# Mutating an antibody Fv against riboflavin kinase

The target was riboflavin kinase from Devosia riboflavina: MGIRLSGCVIHGDKRGRKLGFPTANLSIAPGVELPPDGVYSCIVWLPGQTTHHGATASVGNNPTFDDVKERRVEIYIHDFDGTLYGHELNICLLTRLRDMRRFSGLDDLTGQTERDVAQSRAMLAHHALTGLLP

The starting Fv, numbered sequentially along each chain, was: VH: QVQLVQSGAEVKKPGASVKVSCKASGYTFTDYYMNWMRQAPGQGLEWMGWINPDSGGTTYADKFQGRVTFTLDTSISTAYMELSRLRSDDTAVYYCAREGDYEAYFDYWGQGTLVTVSS VL: DVVMTQSPLSLPVTLGQPASISCRSSQSLLHRSGKTYLHWYLQKPGQSPQLLIYLGSNRASGVPDRFSGSGSGTDFTLKISRVEAEDVGVYYCMQALQWPYTFGQGTKLEIK

Computed backbone of the complex, before any changes:
């Protein structure tokens, strides 16, 4: 079932919170193989919990000039607005929803994020995820 | 007490590159996007792009895509803008500016760096 | 790109009198969050630009209350209720909803 990852929350994306989608950026251990870049429907376990939350994740990096090859996992946890800085999260990437793309501005970014989250929620509603553990 | 202090004026020939520094003080460098603008003599302002000092992510205006690179040295709270393959119409004052509250307004500006491109 | 059009481009004003600067965008600057991504800057002679108004109508820290921003959608106005000598310079509106961010041409305010 999906691709299991874990990592420590190194920063919350404050721009995402201003736009209505607070996200967590995960530091993934060196040498861990990440799946293909893209946006994923996923589930996440919060610290100390055995029940999961639905989430939407992006795997990859923002475009930069080619001087650093660094890939990151950024997660929007559905229906959650707490702080997780410094905590370890366990996640399971389920369905790849789309490729990464550039945006033309804040309206485009927000609109695409809304569609991604809606698609992620729909995918999660069709899965039998009961009893999965971190 | 927020300050952005830029490197000094540069004179360049066409085809060269220039790298302008912007040293920040008085705030947590990684909490605010850094934006770059330029202003040709007697002209208006033109946005070149931003860099997120937390992630290193960038967005460049299409006009500059492929010629401009934003970089950082977070250990000294400094942002850099490098513009390559300079032409005479790149002659301008270049500004760094801090983005306030993630709302794309620029609440503090550097003093500006004049780059003159002439043969 | 979103085109920002300012009017007038040159604005001579008598000290103590009001001034008004218009800014029009080629498309709406209203974000789905309800915020309007229109900002105003003043560039005094020989200086870097400084923020006056952000998100349509909010005054930046230290900006006198004689400055006010208003408008919505595509039409915006900056008003100065009583012009002082220190208000001389070039005023720019900027949209920040779409990339690239774009500025108006500038309005040069002078004391006549």
């Amino acid at each position: 079932m999906g691709i299991r990852l874990s990592g420590c929350v190194i920063h919350g994306d404050k721009r995402g919170r201003k736009l209505g989608f607070p996200t967590a950026n995960l530091s993934i251990a060196p040498g861990v193989e990440l799946p293909p870049d893209g946006v994923y429907s996923c589930i996440v376990w919060l610290p100390g919990q055995t029940t999961h939350h639905g989430a939407t994740a992006s795997v990859g990096n923002n475009p930069t000039f080619d001087d650093v090859k660094e890939r990151r996992v950024e997660i929007y946890i559905h229906d959650f607005d707490g702080t997780l800085y410094g905590h370890e999260l366990n996640i399971c990437l389920l369905t790849r929803l789309r490729d990464m793309r550039r945006f033309s501005g804040l309206d485009d970014l927000t609109g695409q994020t809304e569609r991604d989250v809606a698609q992620s929620r729909a995918m999660l509603a069709h899965h039998a995820l009961t009893g999965l553990l971190p | 007490q927020v300050q952005l202090v830029q490197s000094g004026a540069e004179v360049k020939k066409p085809g060269a590159s220039v790298k302008v520094s912007c040293k920040a003080s008085g705030y947590t460098f990684t909490d605010y996007y850094m934006n770059w603008m330029r202003q040709a003599p007697g002209q208006g302002l033109e946005w070149m792009g931003w860099i997120n000092p937390d992630s290193g992510g960038t967005t460049y205006a299409d006009k500059f895509q492929g010629r401009v690179t934003f970089t950082l040295d977070t250990s000294i709270s400094t942002a850099y803008m490098e513009l390559s393959r300079l032409r005479s119409d790149d002659t301008a004052v270049y500004y760094c500016a801090r983005e306030g509250d993630y709302e794309a307004y620029f609440d503090y500006w550097g003093q500006g760096t004049l780059v003159t491109v002439s043969s | 790109d979103v085109v920002m059009t300012q009017s007038p481009l040159s604005l001579p004003v008598t000290l103590g009198q009001p001034a008004s600067i218009s800014c029009r965008s080629s498309q709406s600057l209203l974000h789905r969050s309800g915020k309007t991504y229109l900002h105003w800057y003043l560039q005094k002679p020989g200086q870097s630009p400084q923020l006056l108004i952000y998100l349509g109508s909010n005054r930046a820290s230290g900006v006198p209350d004689r400055f006010s921003g208003s408008g919505s959608g595509t039409d915006f106005t900056l008003k100065i209720s009583r012009v002082e000598a220190e208000d001389v310079g070039v005023y720019y509106c900027m949209q920040a909803l779409q990339w690239p961010y774009t500025f108006g041409q500038g309005t040069k305010l002078e004391i006549k």

All structures and mutation effects described here were computed predictions, not measurements.

## Variant 1: heavy A104D and light S33Y

The modeled complex suggested that heavy A104D with light S33Y tightened binding relative to the starting design. Neither original residue had a consistent contact. In CDR-H3, heavy D104 formed a salt bridge with target K18, replacing one made by heavy D101. In CDR-L1, light Y33 packed against target L19, T110 and E114 and hydrogen-bonded to the last of these.

Tyrosine reaches farther than serine and plausibly suited this partly nonpolar, partly charged helical surface, although either mutation could have produced the gain. This variant became the reference, the design on which further mutations were made and judged.

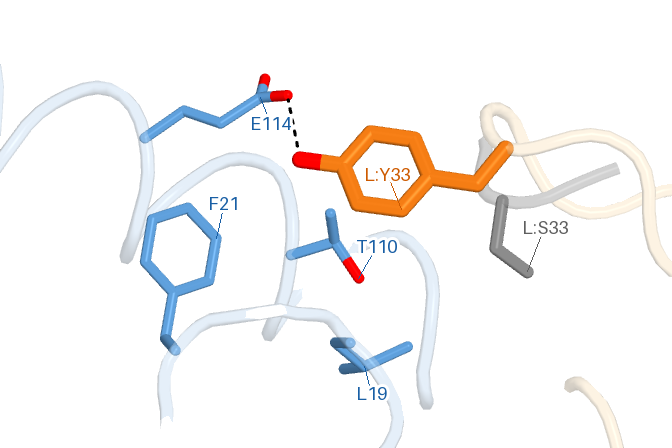
Light S33Y is shown near target L19, F21, T110 and E114, with the old side chain gray, the new one orange and target residues blue. Only one of the repeated predictions is pictured each time, with dashes for its possible hydrogen bonds; the text goes by what most predictions agree on, which may be fewer bonds.

## Variant 2: heavy E99D, G100Y and D104G

Predicted binding after heavy E99D, G100Y and D104G was about the same. Shortening heavy E99 by one methylene removed its salt bridge with target R15, and heavy Y100 grazed target K14 where glycine had grazed K18. Heavy G104 could not pair with target K18, but the pose shifted and heavy D101 resumed that role, perhaps cushioning these CDR-H3 losses. The reference was kept.

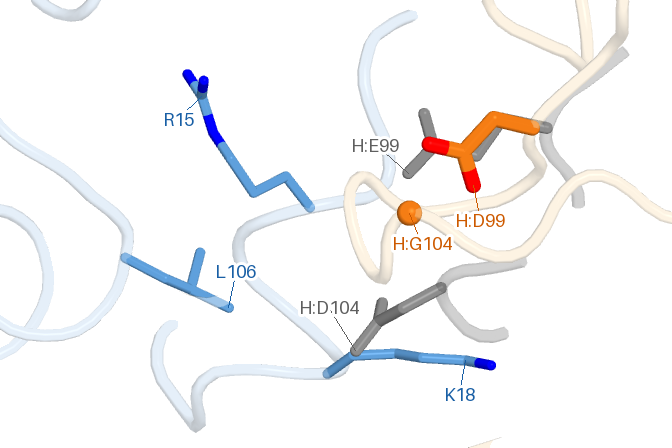
Heavy D104G and E99D are shown with target R15, K18 and L106.

## Variant 3: light L97Y

In the computed complex, the light L97Y variant bound far less favorably than the reference. Locally, little seemed disturbed: this CDR-L3 residue kept its backbone hydrogen bond with target L106, and the ring lay against target D107.

The losses appeared on the other chain, where heavy Y33 and W50 stopped packing against target R15 and heavy E99 lost its salt bridge to it. The bulkier side chain may have changed how the whole Fv sat. The mutation was discarded.

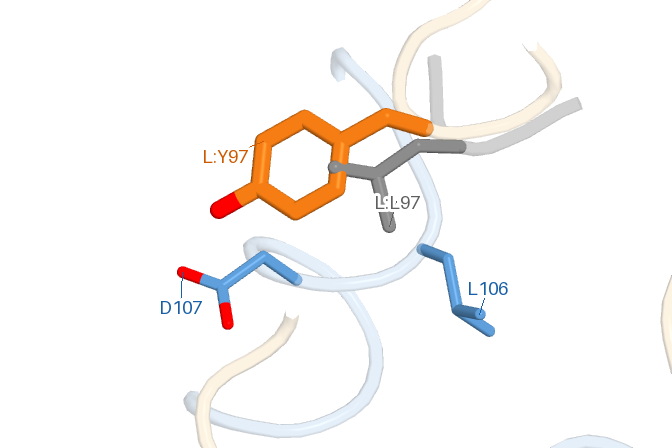
Light L97Y is shown beside target L106 and D107.

## Variant 4: heavy D104G, light L30R and light K35E

As modeled, heavy D104G with light L30R and K35E left the binder about as sticky as the reference. Neither CDR-L1 position engaged the target before or after mutation. Heavy G104 gave up the salt bridge with target K18, and heavy E103 formed one instead, suggesting that neighboring acids could stand in for each other. None of the mutations was retained.

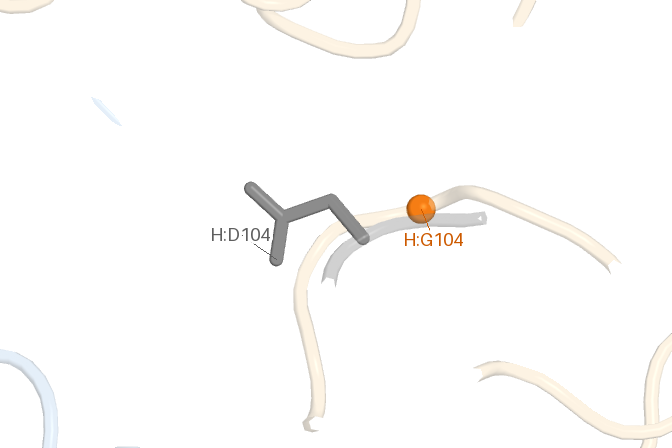
Heavy D104G is shown with the old binder laid onto the new pose and no target residue near enough to draw.

## Variant 5: heavy D104G and light K35E

The modeled complex suggested that heavy D104G with light K35E left binding essentially unchanged. Heavy E103 again took over target K18, while light position 35 made no lasting contact with either charge. This was variant 4 without light L30R, so that arginine apparently mattered little. The reference stayed.

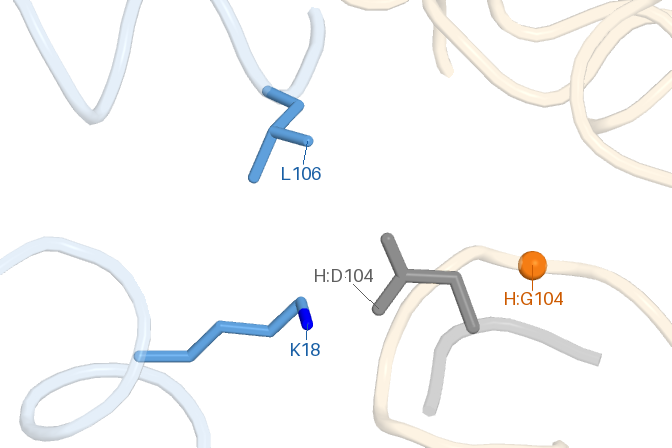
Heavy D104G is shown with target K18 and L106.

## Variant 6: heavy N52Y and D104G

Binding after heavy N52Y and D104G was predicted to be stronger. In CDR-H2, heavy N52 had brushed target F65, and the tyrosine only brushed target K14. The salt bridge with target K18 passed from heavy position 104 to D101. At target R15, heavy Y102 gained packing, while heavy W50 lost its packing and light Y101 its hydrogen bond.

These exchanges did not clearly explain the gain. Heavy D104G had appeared in three neutral variants, which pointed toward the tyrosine or the combination. Both mutations joined light S33Y in the new reference.

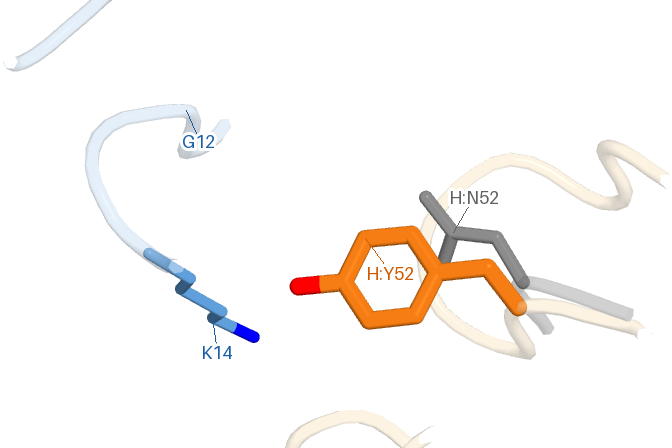
Heavy N52Y is shown near target G12 and K14.

## Variant 7: heavy Y52H, heavy S55E and light K35R

In the computed complex, the variant with heavy Y52H, heavy S55E and light K35R bound about as favorably as the reference. The pose moved, and heavy H52 packed against target F65. Heavy S55 had only skimmed target N62 and R72, whereas glutamate hydrogen-bonded to target H11 and N25 and rested against H11 and F65.

That glutamate also approached the acidic target E74, and repulsion may have offset its new contacts. Light K35R simply preserved a positive charge near target K18. The reference was unchanged.

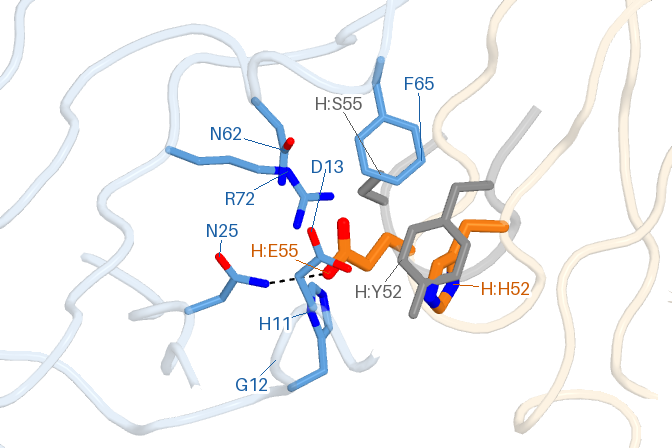
Heavy S55E and Y52H are shown among target H11, N25, N62, F65 and R72.

## Variant 8: heavy Y52N and light A96H

Heavy Y52N with light A96H rendered the modeled binder less sticky toward the target. Heavy position 52 traded a glancing contact with target K14 for one with D13. In CDR-L3, light H96 packed against target L106, where alanine had made no regular contact.

An added contact therefore did not guarantee a gain. A polar ring may have suited the leucine poorly, or losing the tyrosine may have been costly. Both mutations were dropped.

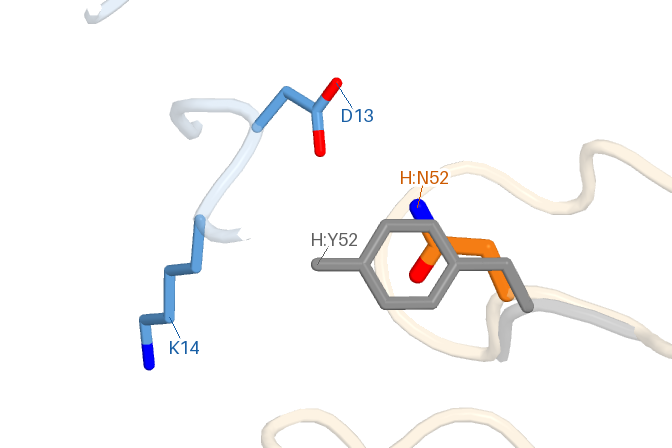
Heavy Y52N is shown with target D13 and K14.

## Variant 9: heavy S55E, E99D and G100Y

The modeled complex suggested that heavy S55E, E99D and G100Y loosened binding. Reaching farther than serine, heavy E55 hydrogen-bonded to target N25 and packed against R72, but sat near the target acids D13 and E74. Heavy E99D again removed the salt bridge with target R15, and heavy Y100 hardly reached target K14.

The same two CDR-H3 mutations had been tolerated in variant 2, so the loss may have reflected their combination with charge repulsion in CDR-H2. The reference was kept.

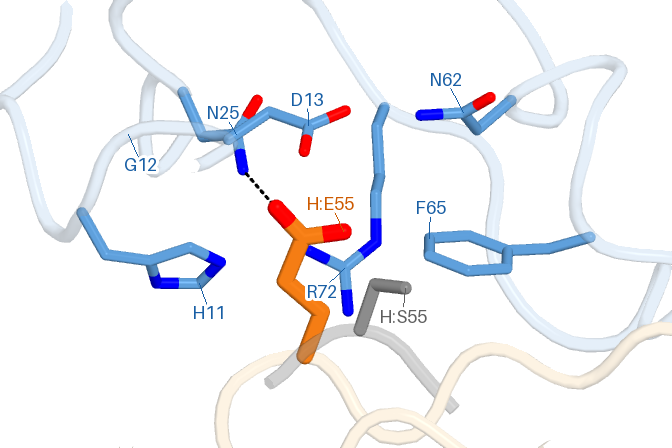
Heavy S55E is shown among target H11, D13, N25 and R72.

## Variant 10: heavy S55E and light Q98Y

Predicted binding after heavy S55E and light Q98Y was stronger. This time heavy E55 formed a salt bridge with target R72, besides hydrogen-bonding to target N25 and packing against G12 and R72. Target E74 remained close, but the positive partner plausibly compensated, and that bridge had been absent in variants 7 and 9.

In CDR-L3, light position 98 only skirted target S104 and G105 with either side chain. The glutamate offered the more visible explanation, though the two effects were not separated. Both were carried into the new reference.

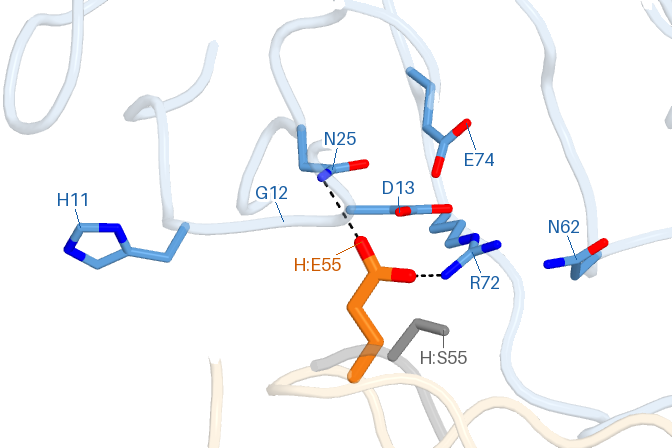
Heavy S55E is shown among target G12, N25, R72 and E74.

## Variant 11: heavy Y52N, Q65E and G104L

In the computed complex, the heavy Y52N, Q65E and G104L variant bound roughly as favorably as the reference. Heavy position 52 now lacked a stable contact with either side chain, as did heavy framework position 65. Unlike glycine, heavy L104 made a hydrophobic contact with target L106. Heavy E99 regained its salt bridge with target R15, but heavy Y33 lost hydrogen bonds to target D13 and R15. Gains and losses may have canceled, and the reference stayed.

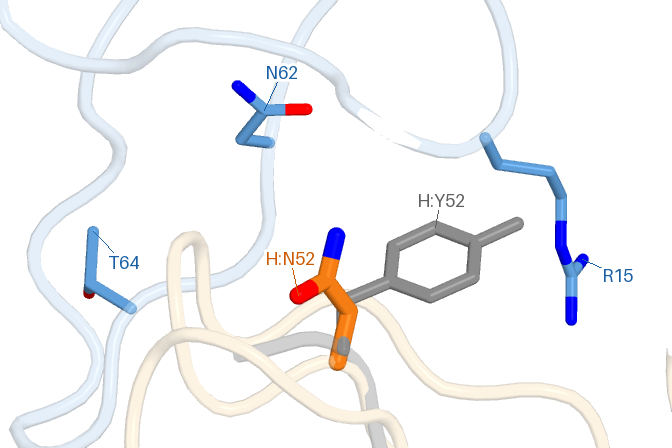
Heavy Y52N is shown with target R15, N62 and T64.

## Variant 12: heavy D101Y

As modeled, heavy D101Y made the binder neither noticeably more nor less sticky. The CDR-H3 aspartate had packed against target K18 and formed a salt bridge with it. In a shifted pose, the tyrosine reached that lysine through a backbone hydrogen bond instead. Heavy E55 also left the vicinity of target E74, perhaps a compensation. This single mutation suggested that the bridge was dispensable, but it was not adopted.

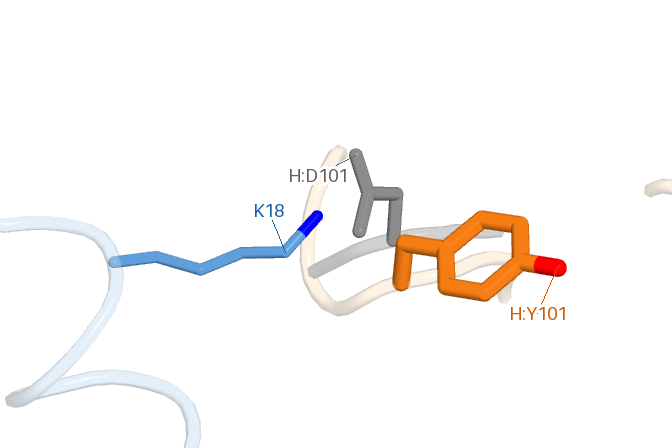
Heavy D101Y is shown beside target K18.

## Variant 13: heavy Y52N and light G34D

Binding after heavy Y52N and light G34D was predicted to be weaker. Neither position held the target before or after, so direct contacts did not explain the result. Elsewhere, hydrogen bonds disappeared between heavy Y33 and target D13, and between light R32 and the backbone of target D107. Glycine permits backbone shapes that other residues resist, so replacing it may have disturbed CDR-L1. The variant was set aside.

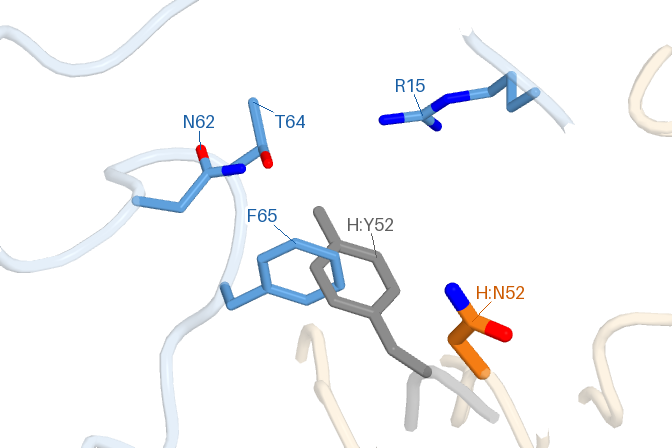
Heavy Y52N is shown with target R15, N62, T64 and F65.

## Variant 14: heavy Y52N, G56S and T59F

The modeled complex suggested that heavy Y52N, G56S and T59F, all in CDR-H2, made little difference to binding. The first two positions remained without firm contacts. Heavy T59 had grazed target T64, whereas phenylalanine packed against target R102, and heavy Y33 lost its hydrogen bond to target D13. As in variant 11, heavy Y52 appeared replaceable when accompanying mutations supplied suitable packing. The reference was kept.

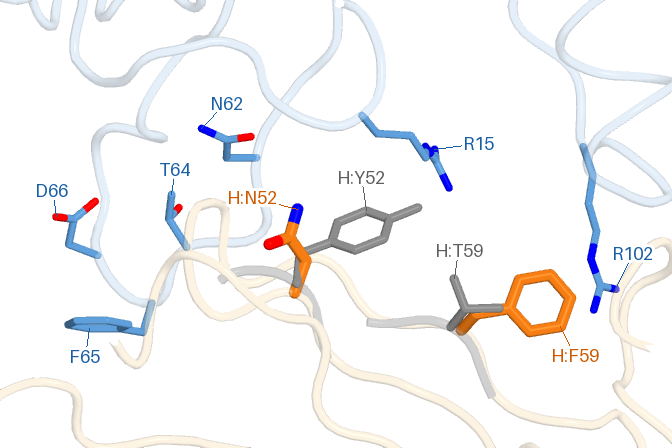
Heavy Y52N and T59F are shown among target R15, T64, F65 and R102.

## The final design

The best design overall was variant 10: VH: QVQLVQSGAEVKKPGASVKVSCKASGYTFTDYYMNWMRQAPGQGLEWMGWIYPDEGGTTYADKFQGRVTFTLDTSISTAYMELSRLRSDDTAVYYCAREGDYEGYFDYWGQGTLVTVSS VL: DVVMTQSPLSLPVTLGQPASISCRSSQSLLHRYGKTYLHWYLQKPGQSPQLLIYLGSNRASGVPDRFSGSGSGTDFTLKISRVEAEDVGVYYCMQALYWPYTFGQGTKLEIK

Relative to the start, it carried heavy N52Y, S55E and A104G, and light S33Y and Q98Y. Its predicted binding was far better, although the modeled interface was only moderately confident.

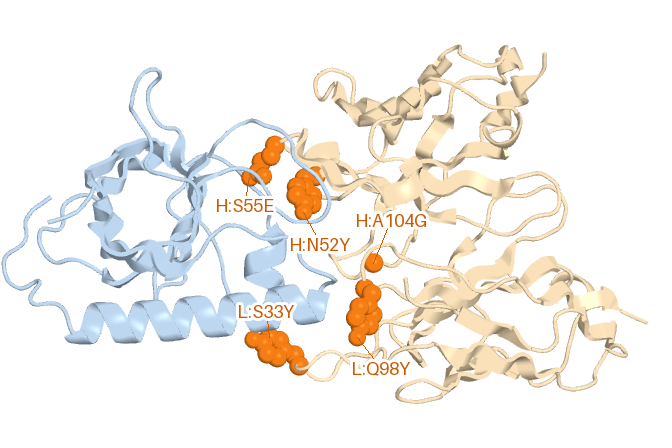
The final complex is shown with the target pale blue, the binder pale orange and side chains that differ from the start as orange spheres.

## What this target wanted from a binder

The predictions favored a light chain fitted to target residues 103–114. Light L97 and W99 supplied backbone hydrogen bonds and packing, the rings of light H31 and Y37 covered target L106, and light R32 paired with target D107 and E114. Tyrosine at light position 33 extended this patch.

On the heavy chain, they favored acids and aromatics facing the basic target residues K14, R15 and K18, supplied by heavy D31, Y33, Y102 and the CDR-H3 acids. Which acid met target K18 seemed to matter little. Heavy D62 paired with target R102, and glutamate at heavy position 55 accompanied a gain only when it bridged to target R72. Tyrosines at heavy 52 and light 98 came with gains but had no clear contact role.

The predictions argued most clearly against tyrosine in place of light L97. More tentatively, because these changes came in combinations, they disfavored histidine at light 96, aspartate at light 34, and shortening heavy E99 while leaving an unpaired acid near target D13 and E74.